# Reading a minibinder's interface with a bacterial DNA methyltransferase

The starting design is a 64-residue helical minibinder that lays its first and third helices against a bacterial methylated-DNA--[protein]-cysteine S-methyltransferase.

Target: MNKEITVGHYLSPLGLIEVVGGEDAVYSICFVDDEDKKDSKLSDPVKDGLQQLNEYFFEGRKTFDFSFSLNSASTTFSKSAWSVAAAIPYGETVSYAHLAREVGNPRACRAVASAMAYNRLLIVIPCHRVIASDGSLSGYRGGVWRKKWLLEYERRMFFL

Starting design: RAYEVLMPEFEVLREMAKDNPEGLKLVDDFEEHVKREYPNELDVEEVRKEYFEMMKEFVKILEQ

The predicted pose of the binder on its target:
Amino acid sequence: MNKEITVGHYLSPLGLIEVVGGEDAVYSICFVDDEDKKDSKLSDPVKDGLQQLNEYFFEGRKTFDFSFSLNSASTTFSKSAWSVAAAIPYGETVSYAHLAREVGNPRACRAVASAMAYNRLLIVIPCHRVIASDGSLSGYRGGVWRKKWLLEYERRMFFL
Amino acid sequence: RAYEVLMPEFEVLREMAKDNPEGLKLVDDFEEHVKREYPNELDVEEVRKEYFEMMKEFVKILEQ
Repeated sequence: MNKEITVGHYLSPLGLIEVVGGEDAVYSICFVDDEDKKDSKLSDPVKDGLQQLNEYFFEGRKTFDFSFSLNSASTTFSKSAWSVAAAIPYGETVSYAHLAREVGNPRACRAVASAMAYNRLLIVIPCHRVIASDGSLSGYRGGVWRKKWLLEYERRMFFL
Repeated sequence: RAYEVLMPEFEVLREMAKDNPEGLKLVDDFEEHVKREYPNELDVEEVRKEYFEMMKEFVKILEQ
């Protein structure tokens, strides 16, 4: 019941990543400016998340298998959109319209865009891989420059 | 060497700044700085904070 939340940090090529989770799962992954809190003991899911993020940036990891929770999604629709987005392969992109069709409501592009904008599990739920039909990047919770970086990185590393 | 480990990241930054001479110069200057100040460093973590400070400036340049 009283599961302690732990907070870990990883200084990535894109800046400081904060990973928050408990004994059951990682609850959030986001970019932060400074580490306001640093825990000396990290739960296993948080340790695994930090390790796999490092592997993503430096060791060619393309998929994630640590425990994370979609329960931070504010709506059932957002949870569905995050789940469908998680299936977008490394190094590929899809449009917001495509994702709306995959969620089962082809008219829901705006709702999909909102779900991507509120992604609390950056990188692991790869909203950076969802772009506008004209190829423009629109937005990214961590800033459009990070989205551009991630897409270019995945394009280059896909063949390695 | 740490600067060798950073090479893929430098190439990504150069692509992001391909039409921005100021951004390209910043990346080139930083790579030269790392080679000069950390020529034998094996641990990329020793350079990572300076790298991120460079990244903050890089983003400002790209967003101008």

Binder helix 1 runs along the target helix carrying K148, W149, E152, Y153, R156 and M157, and also reaches the target's F58. Helix 3 covers the target's strand and loop from L11 to G15, and meets its F58 and W145. Nothing here has been made or tested in a lab, so every structure and binding effect is a prediction.

## Helix 3 and the target's L11 region

The first candidate is R48K, at a binder arginine that rests against the target's L11 and F58. Predicted binding is essentially unchanged, and the starting design remains the running best. The lysine keeps F58, gives up L11 and hydrogen bonds to the target's N54, which looks like an even trade between long, positively charged side chains.

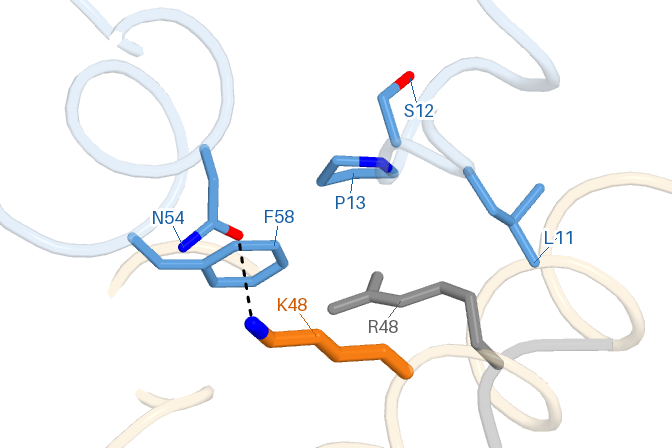
R48K near target L11, N54 and F58, with the old side chain gray, the new one orange and target residues blue. These views use one predicted model apiece and draw its polar contacts as dashes; the text counts only contacts that most of the models share.

Next is E11W+R48L+K49L. The binder's E11 lies against target R156, its R48 against L11 and F58, and its K49 just grazes L11. The set is predicted to be tolerated, with no real gain, and is not kept. The tryptophan still meets R156, L48 keeps both of the arginine's partners, and L49 settles onto target L11. A charge at position 48 seems dispensable in this setting.

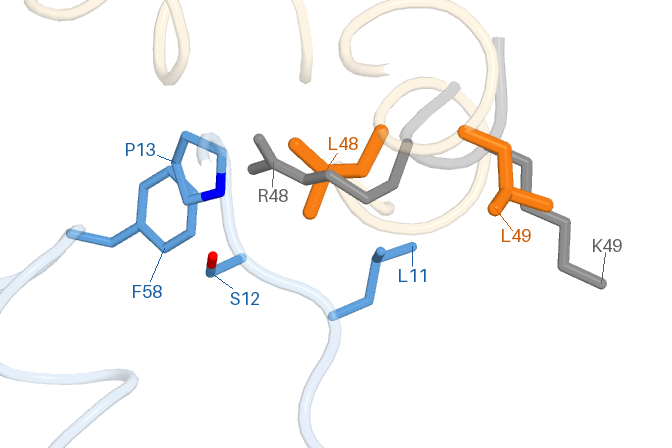
R48L and K49L beside target L11, P13 and F58.

F52S replaces a binder phenylalanine that sits on the target's L14 and G15. Computed binding goes up, and this becomes the running best. The serine touches target L11 instead. Perhaps the ring is too bulky for this loop, and a small side chain lets helix 3 seat more comfortably.

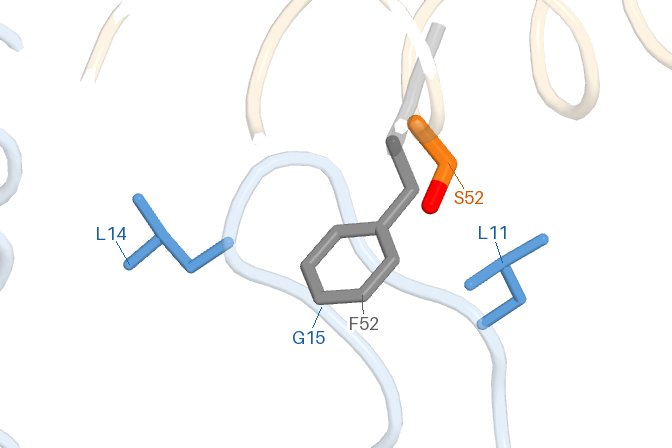
F52S with target L11, L14 and G15.

## The edges of the site, from R156 to W145

P8D+E15V+S52D changes the binder's P8, which touches target M157, its E15, which sits against the like-charged E152, and the new S52 beside L11. Predicted binding is sharply reduced, with no reliable bound arrangement. Placing aspartates next to nonpolar methionine and leucine could be costly, but the substitutions cannot be judged separately.

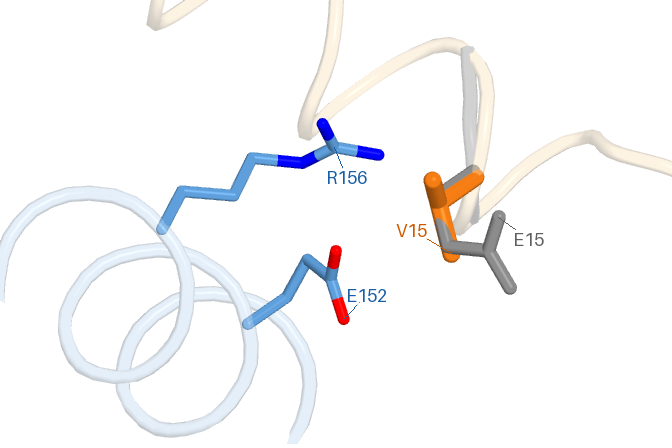
E15V near target E152 and R156, with the variant overlaid on the earlier pose.

In E11I+E15D+V59N, the original binder residues contact target R156, E152 and W145, respectively. This candidate is predicted to bind far worse, and the model cannot place it with confidence. Aspartate keeps the negative charge near E152 while favoring a helix less, and asparagine puts a polar group by a tryptophan. Any of the three changes might contribute.

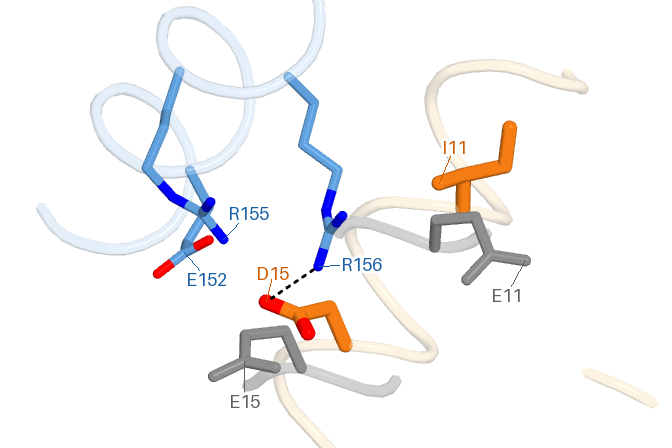
E15D and E11I facing target E152, R155 and R156.

## Helix 1 and the aromatic surface

E9R+L13V+M16F alters the middle of helix 1. The binder's E9 touches target P13 and W149, its L13 brushes W149, and its M16 lies across W145, K148 and W149. Computed binding goes down, and the binder adopts a different pose. R9 now hydrogen bonds to target N54, both R9 and V13 meet F58, and F16 lands among the target's P13, L14, F57 and Y153. These side chains may fit the original arrangement poorly, and the new contacts apparently do not compensate.

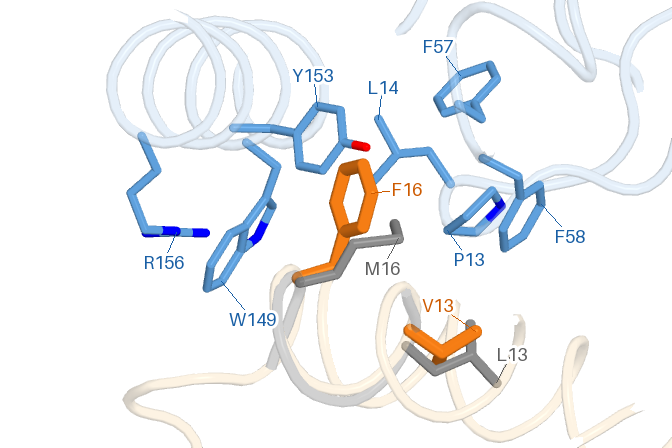
M16F and L13V near target P13, F57, F58 and Y153, with the old binder overlaid on the new pose.

V5P swaps out the binder valine that leans on target F58. It is predicted to impair binding. The proline only skims that ring, and although the binder's Y51 gains a hydrogen bond to target W149, the looser contact with F58 may matter more here.

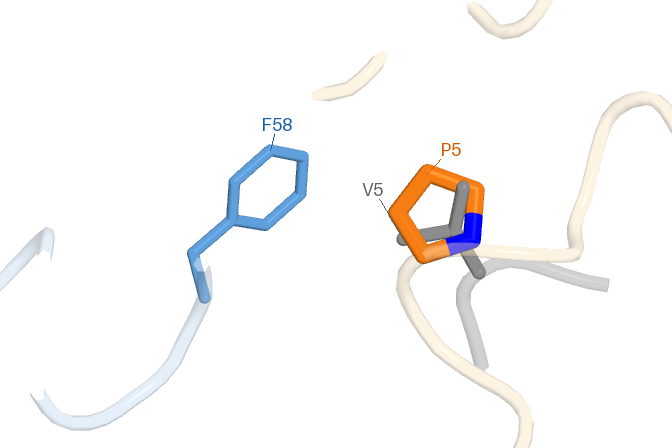
V5P next to target F58.

M16E returns to the binder methionine spanning target W145, K148 and W149. The substitution is predicted to be severely damaging, and no dependable pose emerges. A glutamate might in principle pair with K148, but it would also press a charge against the tryptophans, which probably prefer methionine's nonpolar chain.

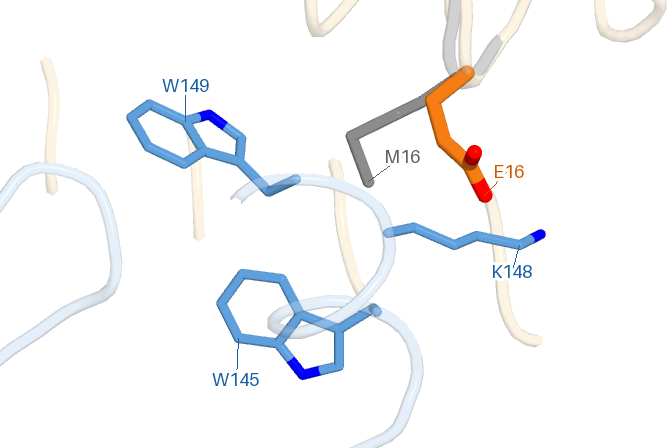
M16E by target W145, K148 and W149, with the variant overlaid on the earlier pose.

## Helix 3 against W145

With M55L, the question is the binder methionine resting on target W145. Computed binding drops steeply, leaving no trustworthy placement. Both residues are hydrophobic, so shape is the likelier cause: leucine is shorter and branched, and may be unable to follow the ring as methionine does.

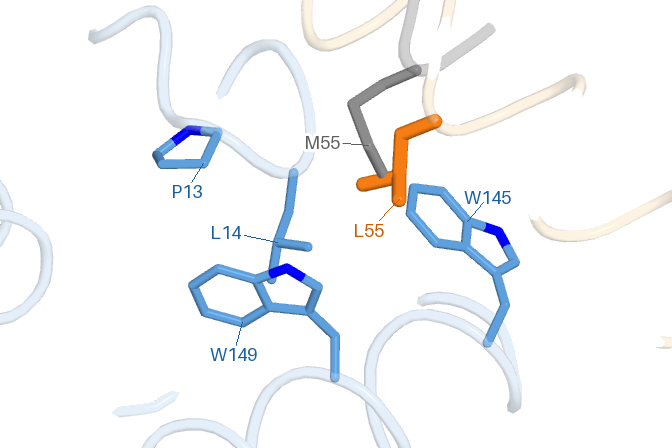
M55L among target P13, L14, W145 and W149.

V59N, now on its own, changes another binder contact with target W145. Predicted binding is reduced. The asparagine still touches the ring, but the binder's M55 loses it, and smaller shifts appear elsewhere. This patch seems to favor nonpolar cover, which may explain part of the earlier result with E11I+E15D+V59N.

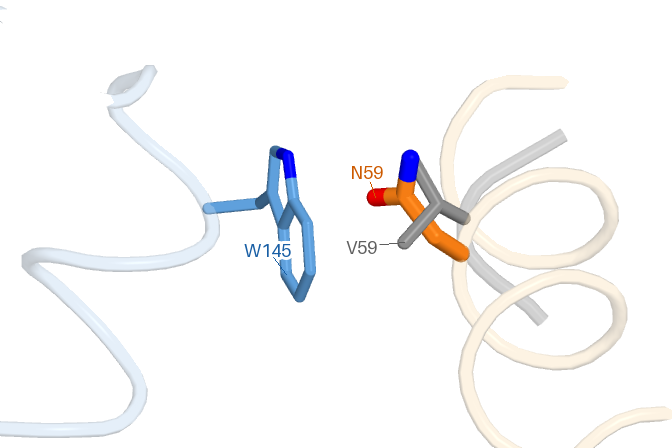
V59N against target W145.

## The center of the site and its surroundings

The running best still carries only F52S when E9Q is tried, at the binder glutamate touching target P13 and W149. It is predicted to improve binding greatly and becomes the new running best. Glutamine hydrogen bonds to the backbone of target F57 and nestles against W149 and Y153. Across the interface, the binder's R48 gains contact with target Y10 and a hydrogen bond to the L11 backbone.

The likely reason is that glutamine has glutamate's reach without the cost of burying a charge among aromatic rings. Its amide can also donate a hydrogen bond, which a charged carboxylate cannot.

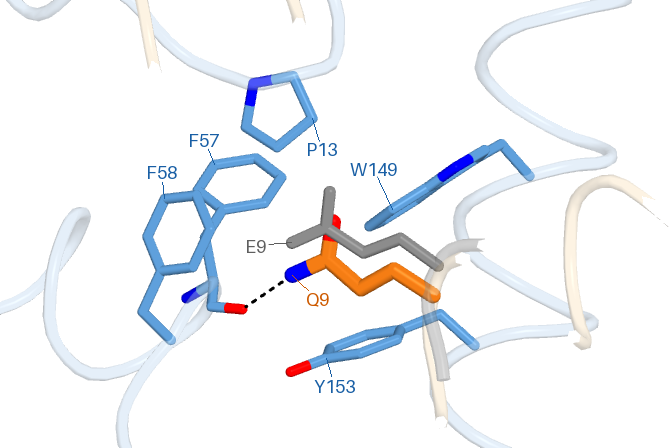
E9Q with target P13, F57, W149 and Y153.

R48A shortens the binder arginine that now touches target Y10 and F58 and bonds to the L11 backbone. The candidate is predicted to bind much worse and has no convincing pose. Lysine and leucine (the latter with other substitutions) were tolerated before F52S and E9Q, so the problem may be lost bulk, although the newer hydrogen bond could matter too.

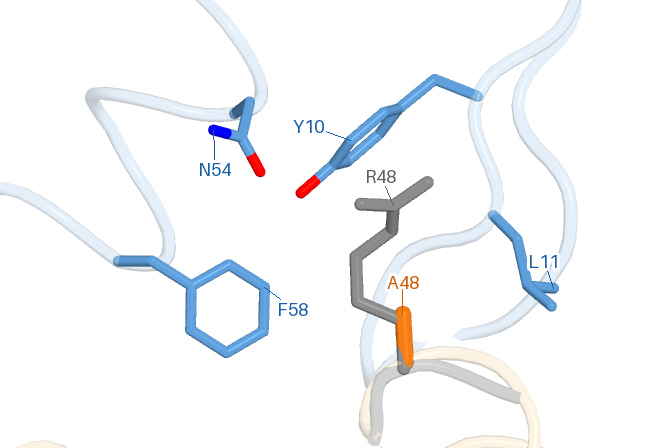
R48A near target Y10, L11 and F58, with the variant overlaid on the earlier pose.

L13A trims a binder leucine that has only a glancing contact with target W149. Computed binding goes down. The alanine makes no lasting contact, and the binder's R48 loses its hold on target Y10 and L11, while Q9 and Y51 pick up contacts. The leucine may support the geometry of the interface more than it binds directly.

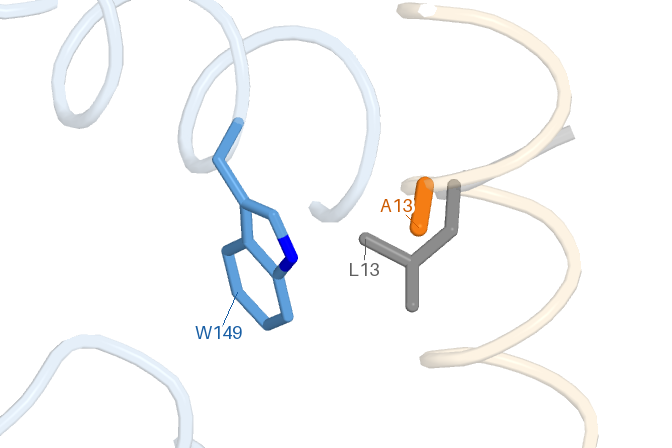
L13A beside target W149.

Y3M changes a binder tyrosine with no persistent target contact. Predicted binding stays about the same, so the tyrosine is retained. The methionine does not engage the target either, as might be expected away from the binding face.

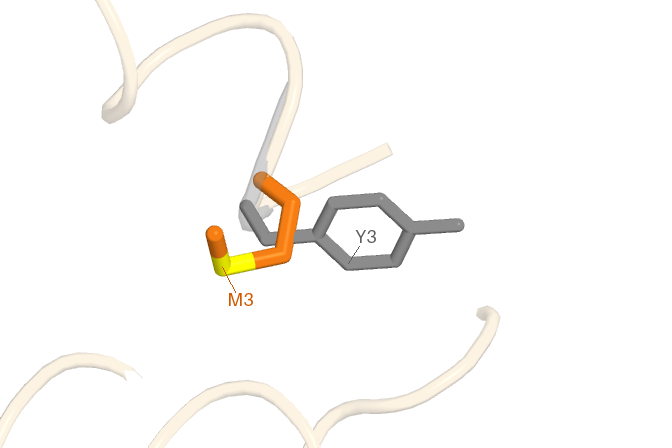
Y3M, with no target residue near enough to draw.

M16I tests a branched side chain where the binder's methionine now touches target K148 and W149. It is predicted to impair binding. Isoleucine keeps the same partners, so the contacts do not explain the loss. Together with M16E, it suggests that this position needs methionine's length and flexibility as well as its nonpolar character.

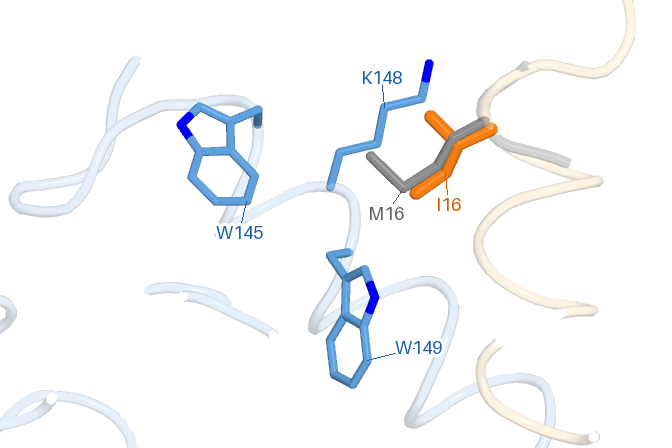
M16I near target W145, K148 and W149.

## The start of helix 1

V5P+P8V+L26V involves the binder's V5 on target F58, its P8 on M157, and its L26 in helix 2, which has no steady contact with the target. The combination is predicted to be advantageous and takes over as the running best. P5 touches both F58 and M157, and V8 reaches Y153, R156 and M157, while V26 stays off the interface. The binder's A2 and E4 gain contacts with target F58 and L160, respectively. Its L6 and E11 lose theirs, and its E15 no longer has a close charge clash with target E152.

Proline generally fits better near the start of a helix than farther in, so moving it from position 8 to 5 may let helix 1 lie more snugly. V5P alone was unfavorable before E9Q, which shows how much context can matter. No substitution in this set can be credited individually.

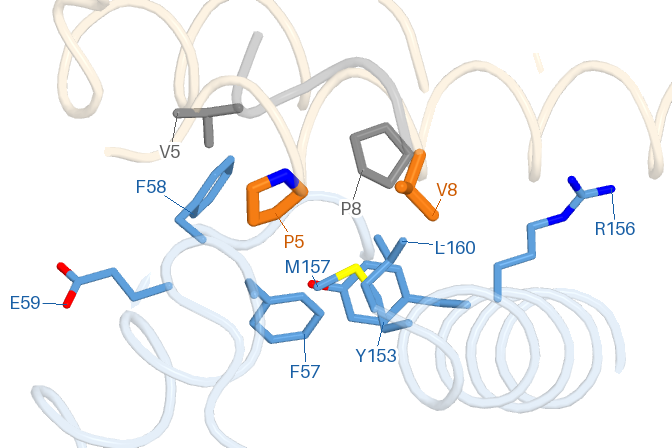
P8V and V5P against target F58, Y153, R156, M157 and L160.

R1M replaces the binder's N-terminal arginine, which lightly touches target F58. Predicted binding is about level, and the substitution is not adopted. Methionine makes the same marginal contact, while the binder's A2 slips off F58. The terminal side chain probably contributes little.

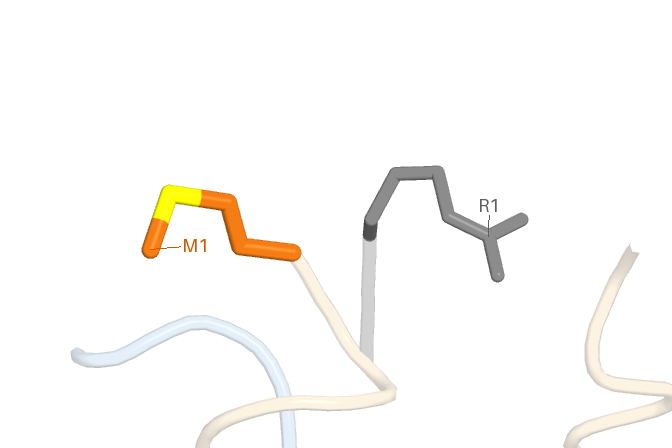
R1M, shown without target residues because none is close enough to draw.

## What the target asks of a binder

The best design overall carries V5P+P8V+E9Q+L26V+F52S. It is predicted to bind far better than the starting design, with a confidently modelled interface.

Final design: RAYEPLMVQFEVLREMAKDNPEGLKVVDDFEEHVKREYPNELDVEEVRKEYSEMMKEFVKILEQ

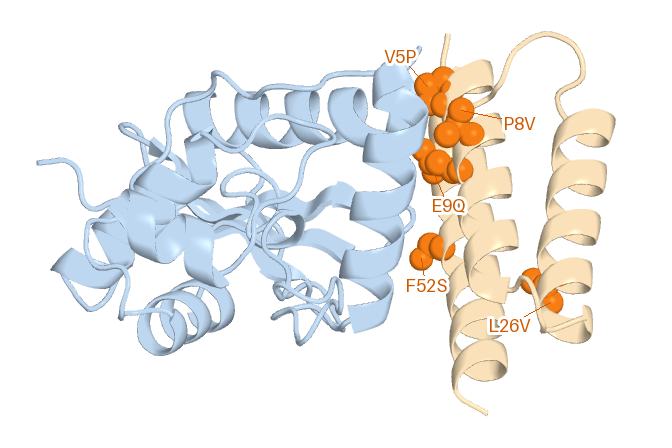
The final complex, with the target pale blue, the binder pale orange and side chains that differ from the start as orange spheres.

On binder helix 1, the predictions favor a neutral hydrogen-bond donor, glutamine, at position 9, where it can reach the target's F57 backbone beside W149 and Y153. Around it they favor nonpolar cover: P5 and V8 together toward target F58 and M157, L13 in support, and methionine at 16 across K148 and W149. The binder's V12 also lies on W149 and Y153, though it was never varied.

On helix 3, they favor a substantial side chain at 48 against target F58 and the Y10–L11 strand, a small serine at 52, and methionine and valine at 55 and 59 over W145. Binder positions 1 and 3 appear more permissive.

The predictions argue against a negative charge at binder position 9 or 16, an amide at 59, a bulky ring at 52, and alanine at 13 or 48. They also discourage replacing M16 or M55 with branched hydrophobic residues, because near the target's tryptophans shape seems to count as much as hydrophobicity.